A tryptophan in a loop near the C-terminus is the most distinctive residue of this site, offering a broad aromatic surface for an antibody to surround. The target is a YopX protein domain-containing protein from Eubacteriales Family XIII. Incertae Sedis, possibly just one domain of it, and the binder is an antibody Fv.

Target sequence: MAIKKISLKIKKHEEPDAIVGAWLTQKDLKEIEASVGEFIYASIGWSGSKSCRAKILGILPESEAGTVGLTEDRIYEGNFKEGETCRVWKHTIWF

Starting Fv: VH: EVQLQQSGAELVRAGSSVKMSCKASGYSFTFFYMNWVKQRPGQGLEWIGYIDPLDGVTKYNEKFKGKTTLTVDKSSSTAYMQLRSLTSEDSAVYFCARLDQEDLYFYFDYWGQGTTLTVSS VL: DIQMTQTTSSLSASLGDRVTISCRASQDVSNYLNWYQQKPDGTVKLLIYYASNLYSGVPSRFSGSGSGTDYSLTISNLEQEDIATYFCQQVKSSPATFGGGTKLEIK

Here is the predicted structure of the unmutated complex.
């Protein structure tokens, strides 16, 4: 079975005291088969130079469809710029 | 460019401990698990375990539990392996290797250059 | 643990030859089988993942095949730079395990 990936536009998400965080719409969560409390990958390209992992901390309103909210530490770690489009998919643990 | 730069060769006495490092560059350090592999002269490769740099969670090959402690320093993008209670059986080359698991294929796509450990009696 | 066996520990061949290196698992690894090259200076790089997928940047003269418990790495048109030791690795079950290696020398 192929891993479900979607393309989402990166937006900085402001949440008090949150780190390592991501927010997606309910529709996009369903598409990648992930739930609040699970982790996602976000990546641009193939080398890992523009990528991060984040924990799904909440759900975006449907007016923000097509975006992924990331905490600032994830944007920094991922070497991302707001407005860039990344691939997003569910993290699965090896072993 | 992805690089894993390991610390230099070590000569240590039996019974002591050693901590070696693996500095990552060119990629998002917390995106990939970091693995460690042992190679004794004339012998094959043994998987020691991994650390998830995101949260510090580890998984060890049972053979190396109690011998090995894996840690990371996210601020310096560096993984560490500590070996304790050294014996001559610990003399080996040790590699760090990055796990890529995109599409659930699981492989080590970049390896450090290796750190040679020699344990003297 | 899944044991990985490379029965040929050393192999000699001539430039331009086609060589095949075998790897056998003690139980089914369902194509979760990788091949690595270790050069004489000790550097290690990935060649093949998931039994037959060529890793990016690896020359097409390398290929992998097999299924179940029996896997092979084939090097066509052998070149001087192919002097190395070749290891298979299973990643289906913990602990990940490697074959004992096959050292390839050029006559």
């Amino acid at each position: 079975m192929a891993i479900k990936k979607i393309s989402l536009k990166i937006k900085k998400h402001e949440e008090p005291d949150a780190i390592v965080g991501a927010w997606l719409t309910q529709k996009d969560l369903k598409e990648i088969e992930a739930s609040v409390g699970e982790f996602i990958y976000a990546s641009i390209g193939w080398s890992g130079s523009k990528s991060c992992r984040a924990k799904i901390l909440g759900i975006l309103p449907e007016s923000e469809a097509g975006t992924v909210g990331l905490t600032e530490d994830r944007i920094y770690e991922g070497n991302f710029k707001e407005g860039e489009t990344c691939r997003v998919w569910k993290h699965t643990i090896w072993f | 460019e992805v690089q894993l730069q390991q610390s230099g060769a070590e000569l240590v006495r039996a019974g002591s401990s050693v901590k070696m490092s693996c500095k990552a560059s060119g990629y998002s350090f917390t995106f990939f698990y970091m693995n460690w592999v042992k190679q004794r002269p004339g012998q094959g490769l043994e998987w020691i375990g991994y650390i998830d740099p995101l949260d510090g969670v580890t998984k060890y090959n049972e053979k190396f539990k109690g011998k090995t402690t894996l840690t990371v320093d996210k601020s310096s993008s560096t993984a560490y392996m500590q070996l304790r209670s050294l014996t001559s059986e610990d003399s080996a080359v040790y590699f760090c290797a990055r796990l890529d698991q995109e599409d659930l294929y699981f492989y080590f796509d970049y390896w450090g250059q290796g750190t040679t450990l020699t344990v003297s009696s | 643990d899944i044991q990985m066996t490379q029965t040929t520990s050393s192999l000699s061949a001539s430039l331009g030859d086609r060589v095949t290196i075998s790897c056998r698992a003690s139980q089914d690894v369902s194509n979760y089988l990788n091949w690595y090259q270790q050069k004489p200076d000790g550097t290690v790089k990935l060649l093949i993942y998931y039994a037959s997928n060529l890793y990016s940047g690896v020359p097409s003269r390398f290929s992998g095949s097999g299924s179940g418990t029996d896997y092979s790495l084939t090097i066509s048109n052998l070149e001087q730079e192919d002097i190395a030791t070749y290891f298979c690795q299973q990643v289906k079950s913990s602990p990940a395990t490697f074959g004992g290696g096959t050292k390839l020398e050029i006559k």

All structures and outcomes here are computed, not measured. Binder residues carry H: or L: for the heavy or light chain, numbered sequentially along each, while target residues have no prefix. The tryptophan is W94. Each variant is built on, and compared with, the best design so far, called the incumbent.

## Variant 1: H:D52V

With H:D52V, predicted affinity falls sharply. The aspartate in CDR-H2 forms a salt bridge with R53, on a target strand. Valine cannot pair with that charge, which may explain why the complex no longer has a reliable pose.

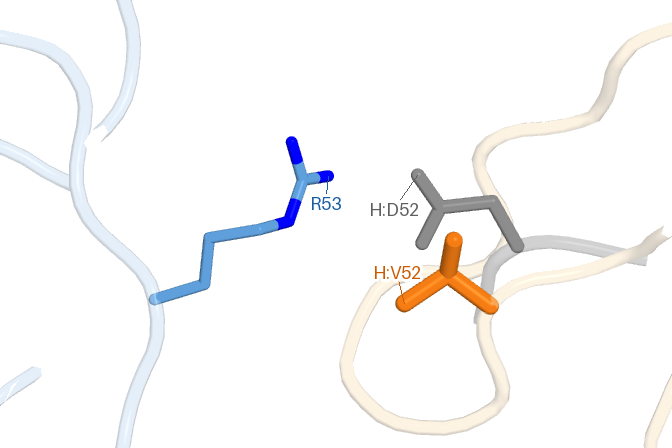
H:D52V beside R53, with the old side chain gray, the new one orange and the target blue. These views use one predicted model apiece and draw its polar contacts as dashes; the description keeps to bonds found in a majority of the models.

## Variant 2: H:Q101T/H:F108K

H:Q101T/H:F108K comes out far behind in the prediction. In CDR-H3, H:Q101 hydrogen-bonds to Y41 and the T92 backbone, while H:F108 rests against W94. Neither replacement keeps a consistent contact. Threonine may be too short and lysine too polar, but their effects cannot be separated.

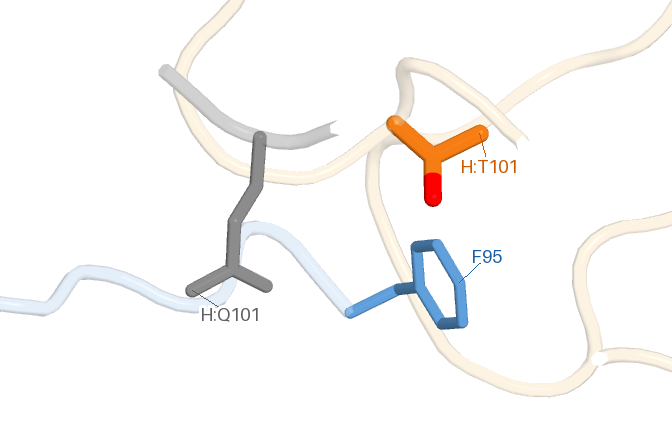
H:Q101T with F95, the old binder superimposed on the new pose.

## Variant 3: H:Y33P/H:F106Y

H:Y33P/H:F106Y underperforms in silico. Proline in CDR-H1 gives up the tyrosine's hydrogen bond to H91 and only grazes R53, while H:Y106 still meets W94. Nearby, H:Y27 leaves G48 and H:F31 leaves S43. Proline may distort the loop, though it is not tested alone.

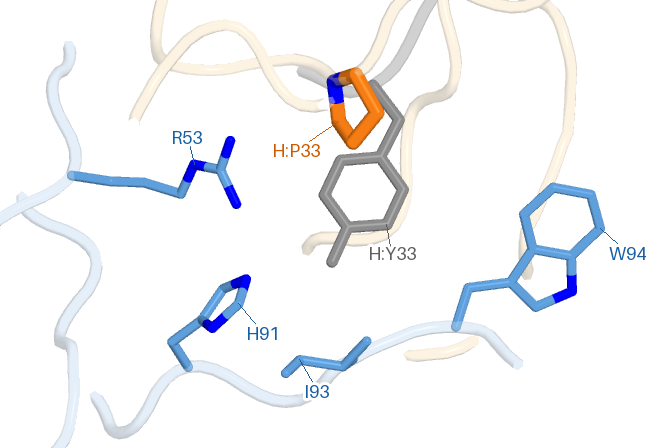
H:Y33P with R53, H91, I93 and W94.

## Variant 4: H:D52T

Under H:D52T, the modelled interface deteriorates badly. Threonine can hydrogen-bond, yet like valine it yields no trustworthy pose. Both are neutral and β-branched, so the likeliest reading is that R53 needs the carboxylate, although branching could also hurt.

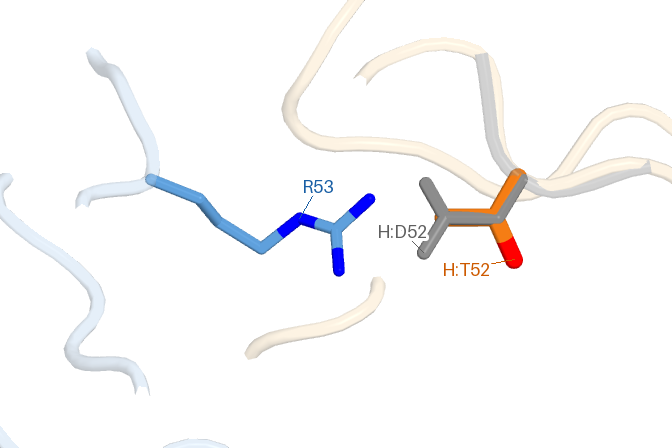
H:D52T near R53, the variant superimposed on the earlier design's pose.

## Variant 5: H:L104S/H:F106Y

H:L104S/H:F106Y leaves predicted affinity about level, and the incumbent stays. Serine in CDR-H3 only brushes I3 and T92, where leucine packed. H:Y106 keeps the contact with W94, and H:S28 gains a hydrogen bond to E77. The leucine's packing seems dispensable here, and the tolerated H:F106Y points suspicion at the proline in variant 3.

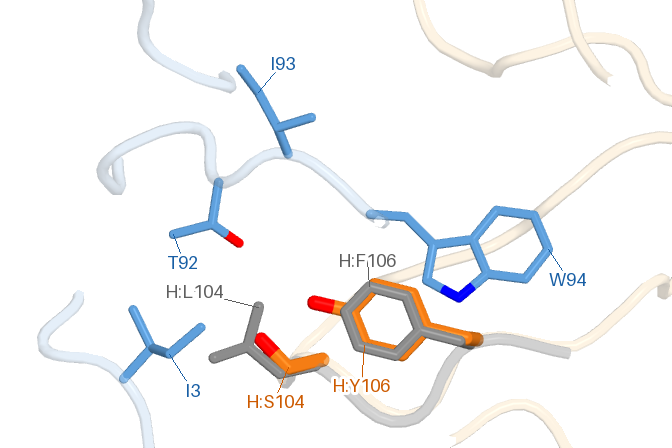
H:L104S/H:F106Y with I3, T92, I93 and W94.

## Variant 6: H:F31W

Predicted affinity with H:F31W is far lower. The CDR-H1 phenylalanine nestles among Y41, S43, S51, C52 and W89 on the target's strands. With tryptophan, no dependable pose emerges, suggesting that the larger ring does not fit.

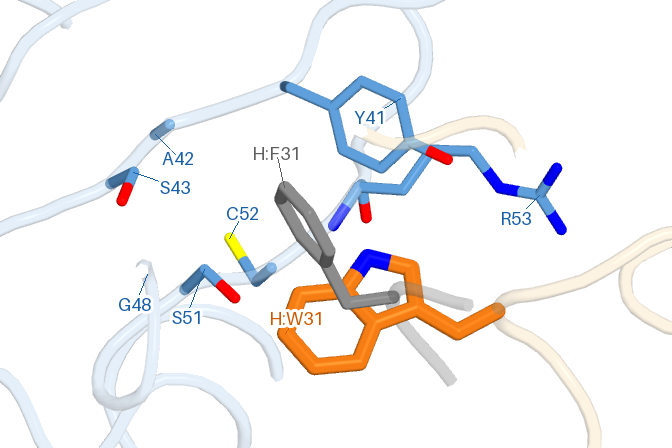
H:F31W with Y41, A42, S43, G48, S51, C52 and R53.

## Variant 7: H:F32Y/H:L104P

H:F32Y/H:L104P underperforms heavily in silico. In the incumbent, H:F32 lies against G48 and H:L104 against I3 and T92; the variant cannot be placed with confidence. Since serine was tolerated at H:104, lost packing there is an unlikely explanation. The added hydroxyl or proline's backbone constraint could be responsible.

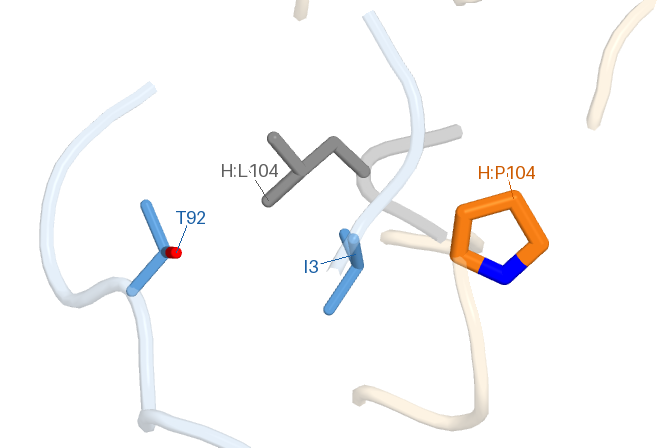
H:L104P with I3 and T92.

## Variant 8: H:F108L

H:F108L finishes roughly even in the prediction and is not kept. Leucine gives up the phenylalanine's contact with W94, while H:S28 again bonds to E77. This ring appears optional, so variant 2 more likely suffered from the lysine's charge, the loss of H:Q101, or both.

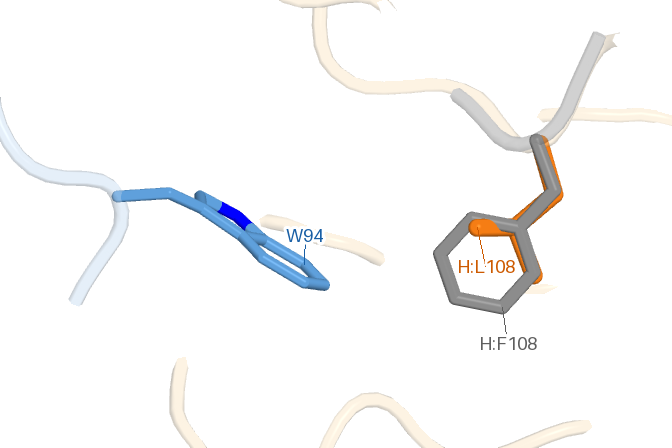
H:F108L beside W94.

## Variant 9: L:S94P

With L:S94P, the modelled interface improves, and the variant becomes the incumbent. Serine and proline in CDR-L3 both touch F95, the target's last residue. Proline's nonpolar ring plausibly suits an aromatic partner better and may stiffen the loop. Elsewhere, H:Q101 now packs against Y41 and H:L54 leaves V20.

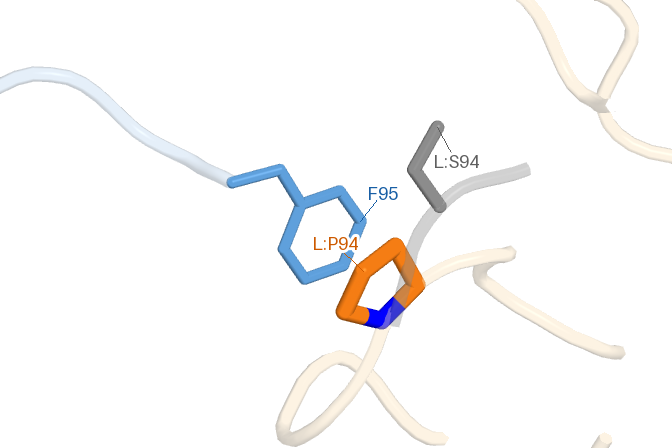
L:S94P beside F95.

## Variant 10: H:F32S/H:Y50F

H:F32S/H:Y50F comes out behind the new incumbent in the prediction. Serine abandons G48 and merely skims R53. In CDR-H2, H:F50 still lies against W94 but lacks the hydroxyl that bonded to its backbone. H:T30 also shifts from E77 to R74. Either substitution could account for the decline.

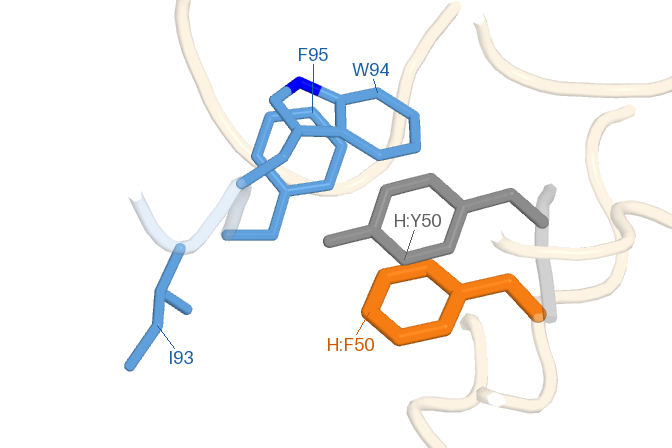
H:Y50F with I93, W94 and F95.

## Variant 11: H:P53S

H:P53S makes no real difference to predicted affinity, so the incumbent stands. Neither residue at this CDR-H2 position holds a steady target contact. The H:F31 backbone gains a hydrogen bond to R53, and H:T30 stops packing against E77. Unlike its neighbour H:D52, this position seems to have some latitude.

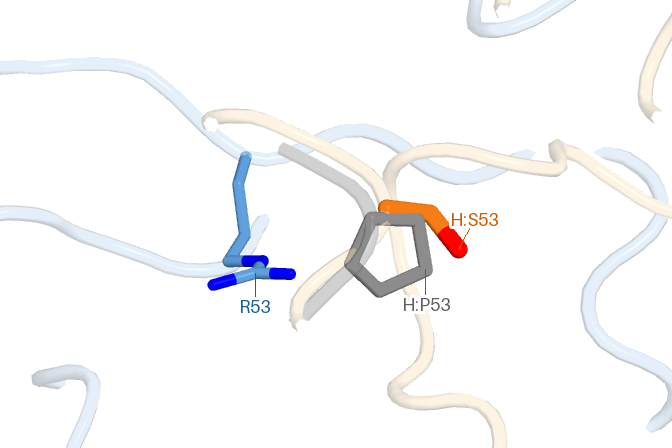
H:P53S near R53.

## Variant 12: H:Y27H/H:L99W

For H:Y27H/H:L99W, predicted affinity falls steeply. Histidine preserves the contact with G48, and the CDR-H3 tryptophan reaches F95 as well as W94. However, H:W47 and H:Y50 both lose W94, with H:Y50 bonding to the F95 backbone instead. The extra bulk may push the target's tail out of its seat, though the histidine cannot be cleared.

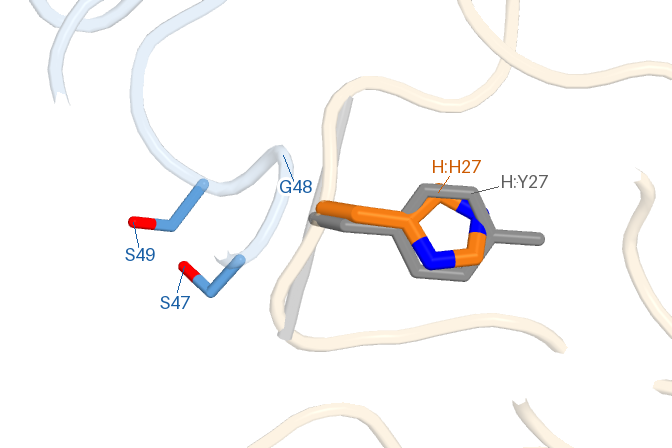
H:Y27H with S47, G48 and S49.

## Variant 13: H:T30Q

H:T30Q underperforms in silico. In the incumbent, this CDR-H1 threonine hydrogen-bonds to the helical residue E77. Glutamine still packs there and keeps the backbone bond to R53, but its longer side chain bonds to R74 instead. H:R98 also loses its bond to the S47 backbone. A short hydroxyl side chain seems better matched to E77.

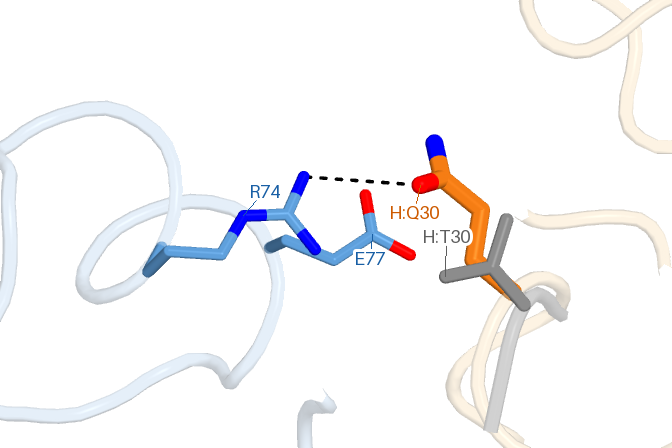
H:T30Q with R74 and E77.

## Variant 14: H:Y27K/H:Y33L

With H:Y27K/H:Y33L, the modelled interface deteriorates markedly. Lysine fails to hold G48. Leucine keeps the packing on W94 that H:Y33 makes in the incumbent, but cannot hydrogen-bond to H91. H:S28 and H:F32 lose G48 too, so CDR-H1 appears to peel off that loop, with neither substitution isolated as the cause.

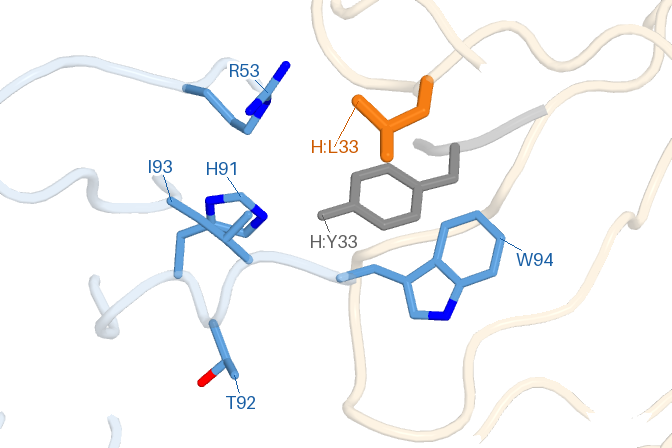
H:Y33L with R53, H91, T92, I93 and W94.

## Variant 15: H:Y105N/L:Y50R

H:Y105N/L:Y50R comes out ahead in the prediction, and both substitutions pass into the incumbent. H:Y105 in CDR-H3 only grazed M1, and asparagine makes no steady contact; nor does either residue at L:50 in CDR-L2. The H:T30 backbone gains a bond to E77, while H:E102 leaves W46. These contacts do not explain the gain.

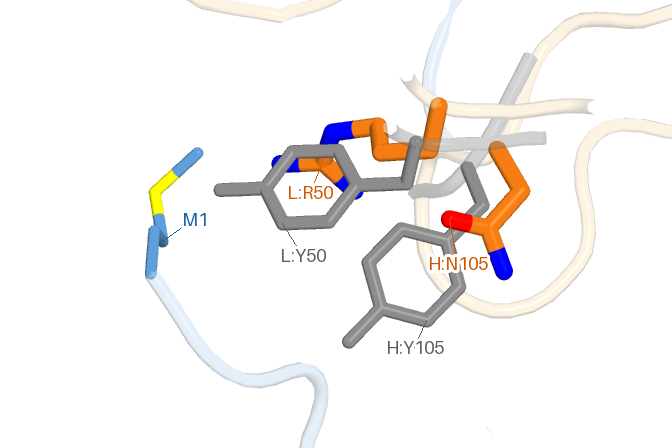
H:Y105N/L:Y50R with M1.

## Variant 16: H:F31L/H:F106L

H:F31L/H:F106L has much lower predicted affinity and is discarded. H:L31 retains Y41, S51 and C52 and adds a backbone bond to R53, but no longer reaches S43 or W89. H:L106 still touches W94, while H:Y27 and H:S28 lose G48. Alongside variant 6, this suggests a pocket sized for phenylalanine, though H:F106L may contribute.

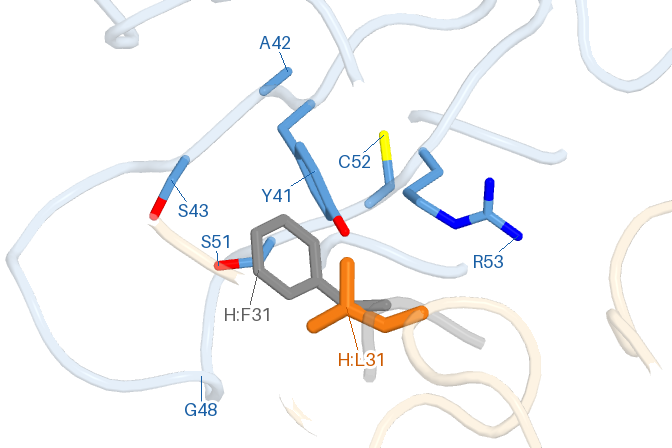
H:F31L with Y41, A42, S43, G48, S51, C52 and R53.

## What the target wants

The best design carries L:S94P/H:Y105N/L:Y50R. It comes out far ahead of the start in the prediction, with a confidently modelled interface.

Final Fv: VH: EVQLQQSGAELVRAGSSVKMSCKASGYSFTFFYMNWVKQRPGQGLEWIGYIDPLDGVTKYNEKFKGKTTLTVDKSSSTAYMQLRSLTSEDSAVYFCARLDQEDLNFYFDYWGQGTTLTVSS VL: DIQMTQTTSSLSASLGDRVTISCRASQDVSNYLNWYQQKPDGTVKLLIYRASNLYSGVPSRFSGSGSGTDYSLTISNLEQEDIATYFCQQVKSPPATFGGGTKLEIK

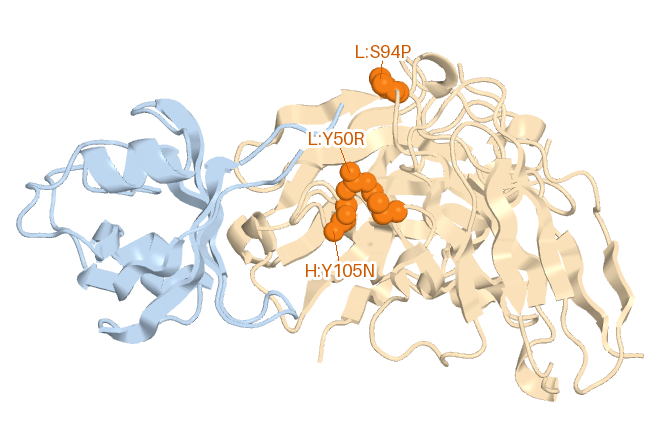
The final complex, with the target pale blue, the binder pale orange and the changed side chains as orange spheres.

The predictions favor a carboxylate at H:52 facing R53, phenylalanine at H:31 between Y41 and W89, and threonine over glutamine at H:30 beside E77. Single substitutions support each preference.

Around W94 and F95, they favor a nonpolar cradle that includes H:W47, H:Y50, H:L99, H:F106, L:V91 and L:A96, with proline at L:94. Paired substitutions suggest, less firmly, keeping aromatics at H:27 and H:32 against G48, along with the hydrogen bonds of H:Y33, H:Y50 and H:Q101. The salt bridges from H:E102 to K5 and R87, and from H:D103 to K5, persist but are untested.

There is apparent room for serine at H:53 or H:104 and leucine at H:108, and H:N105 with L:R50 is favored as a pair. The predictions argue against neutralizing H:52 or resizing H:31 and, more tentatively, against adding bulk or charge beside W94 or placing proline at H:33 or H:104.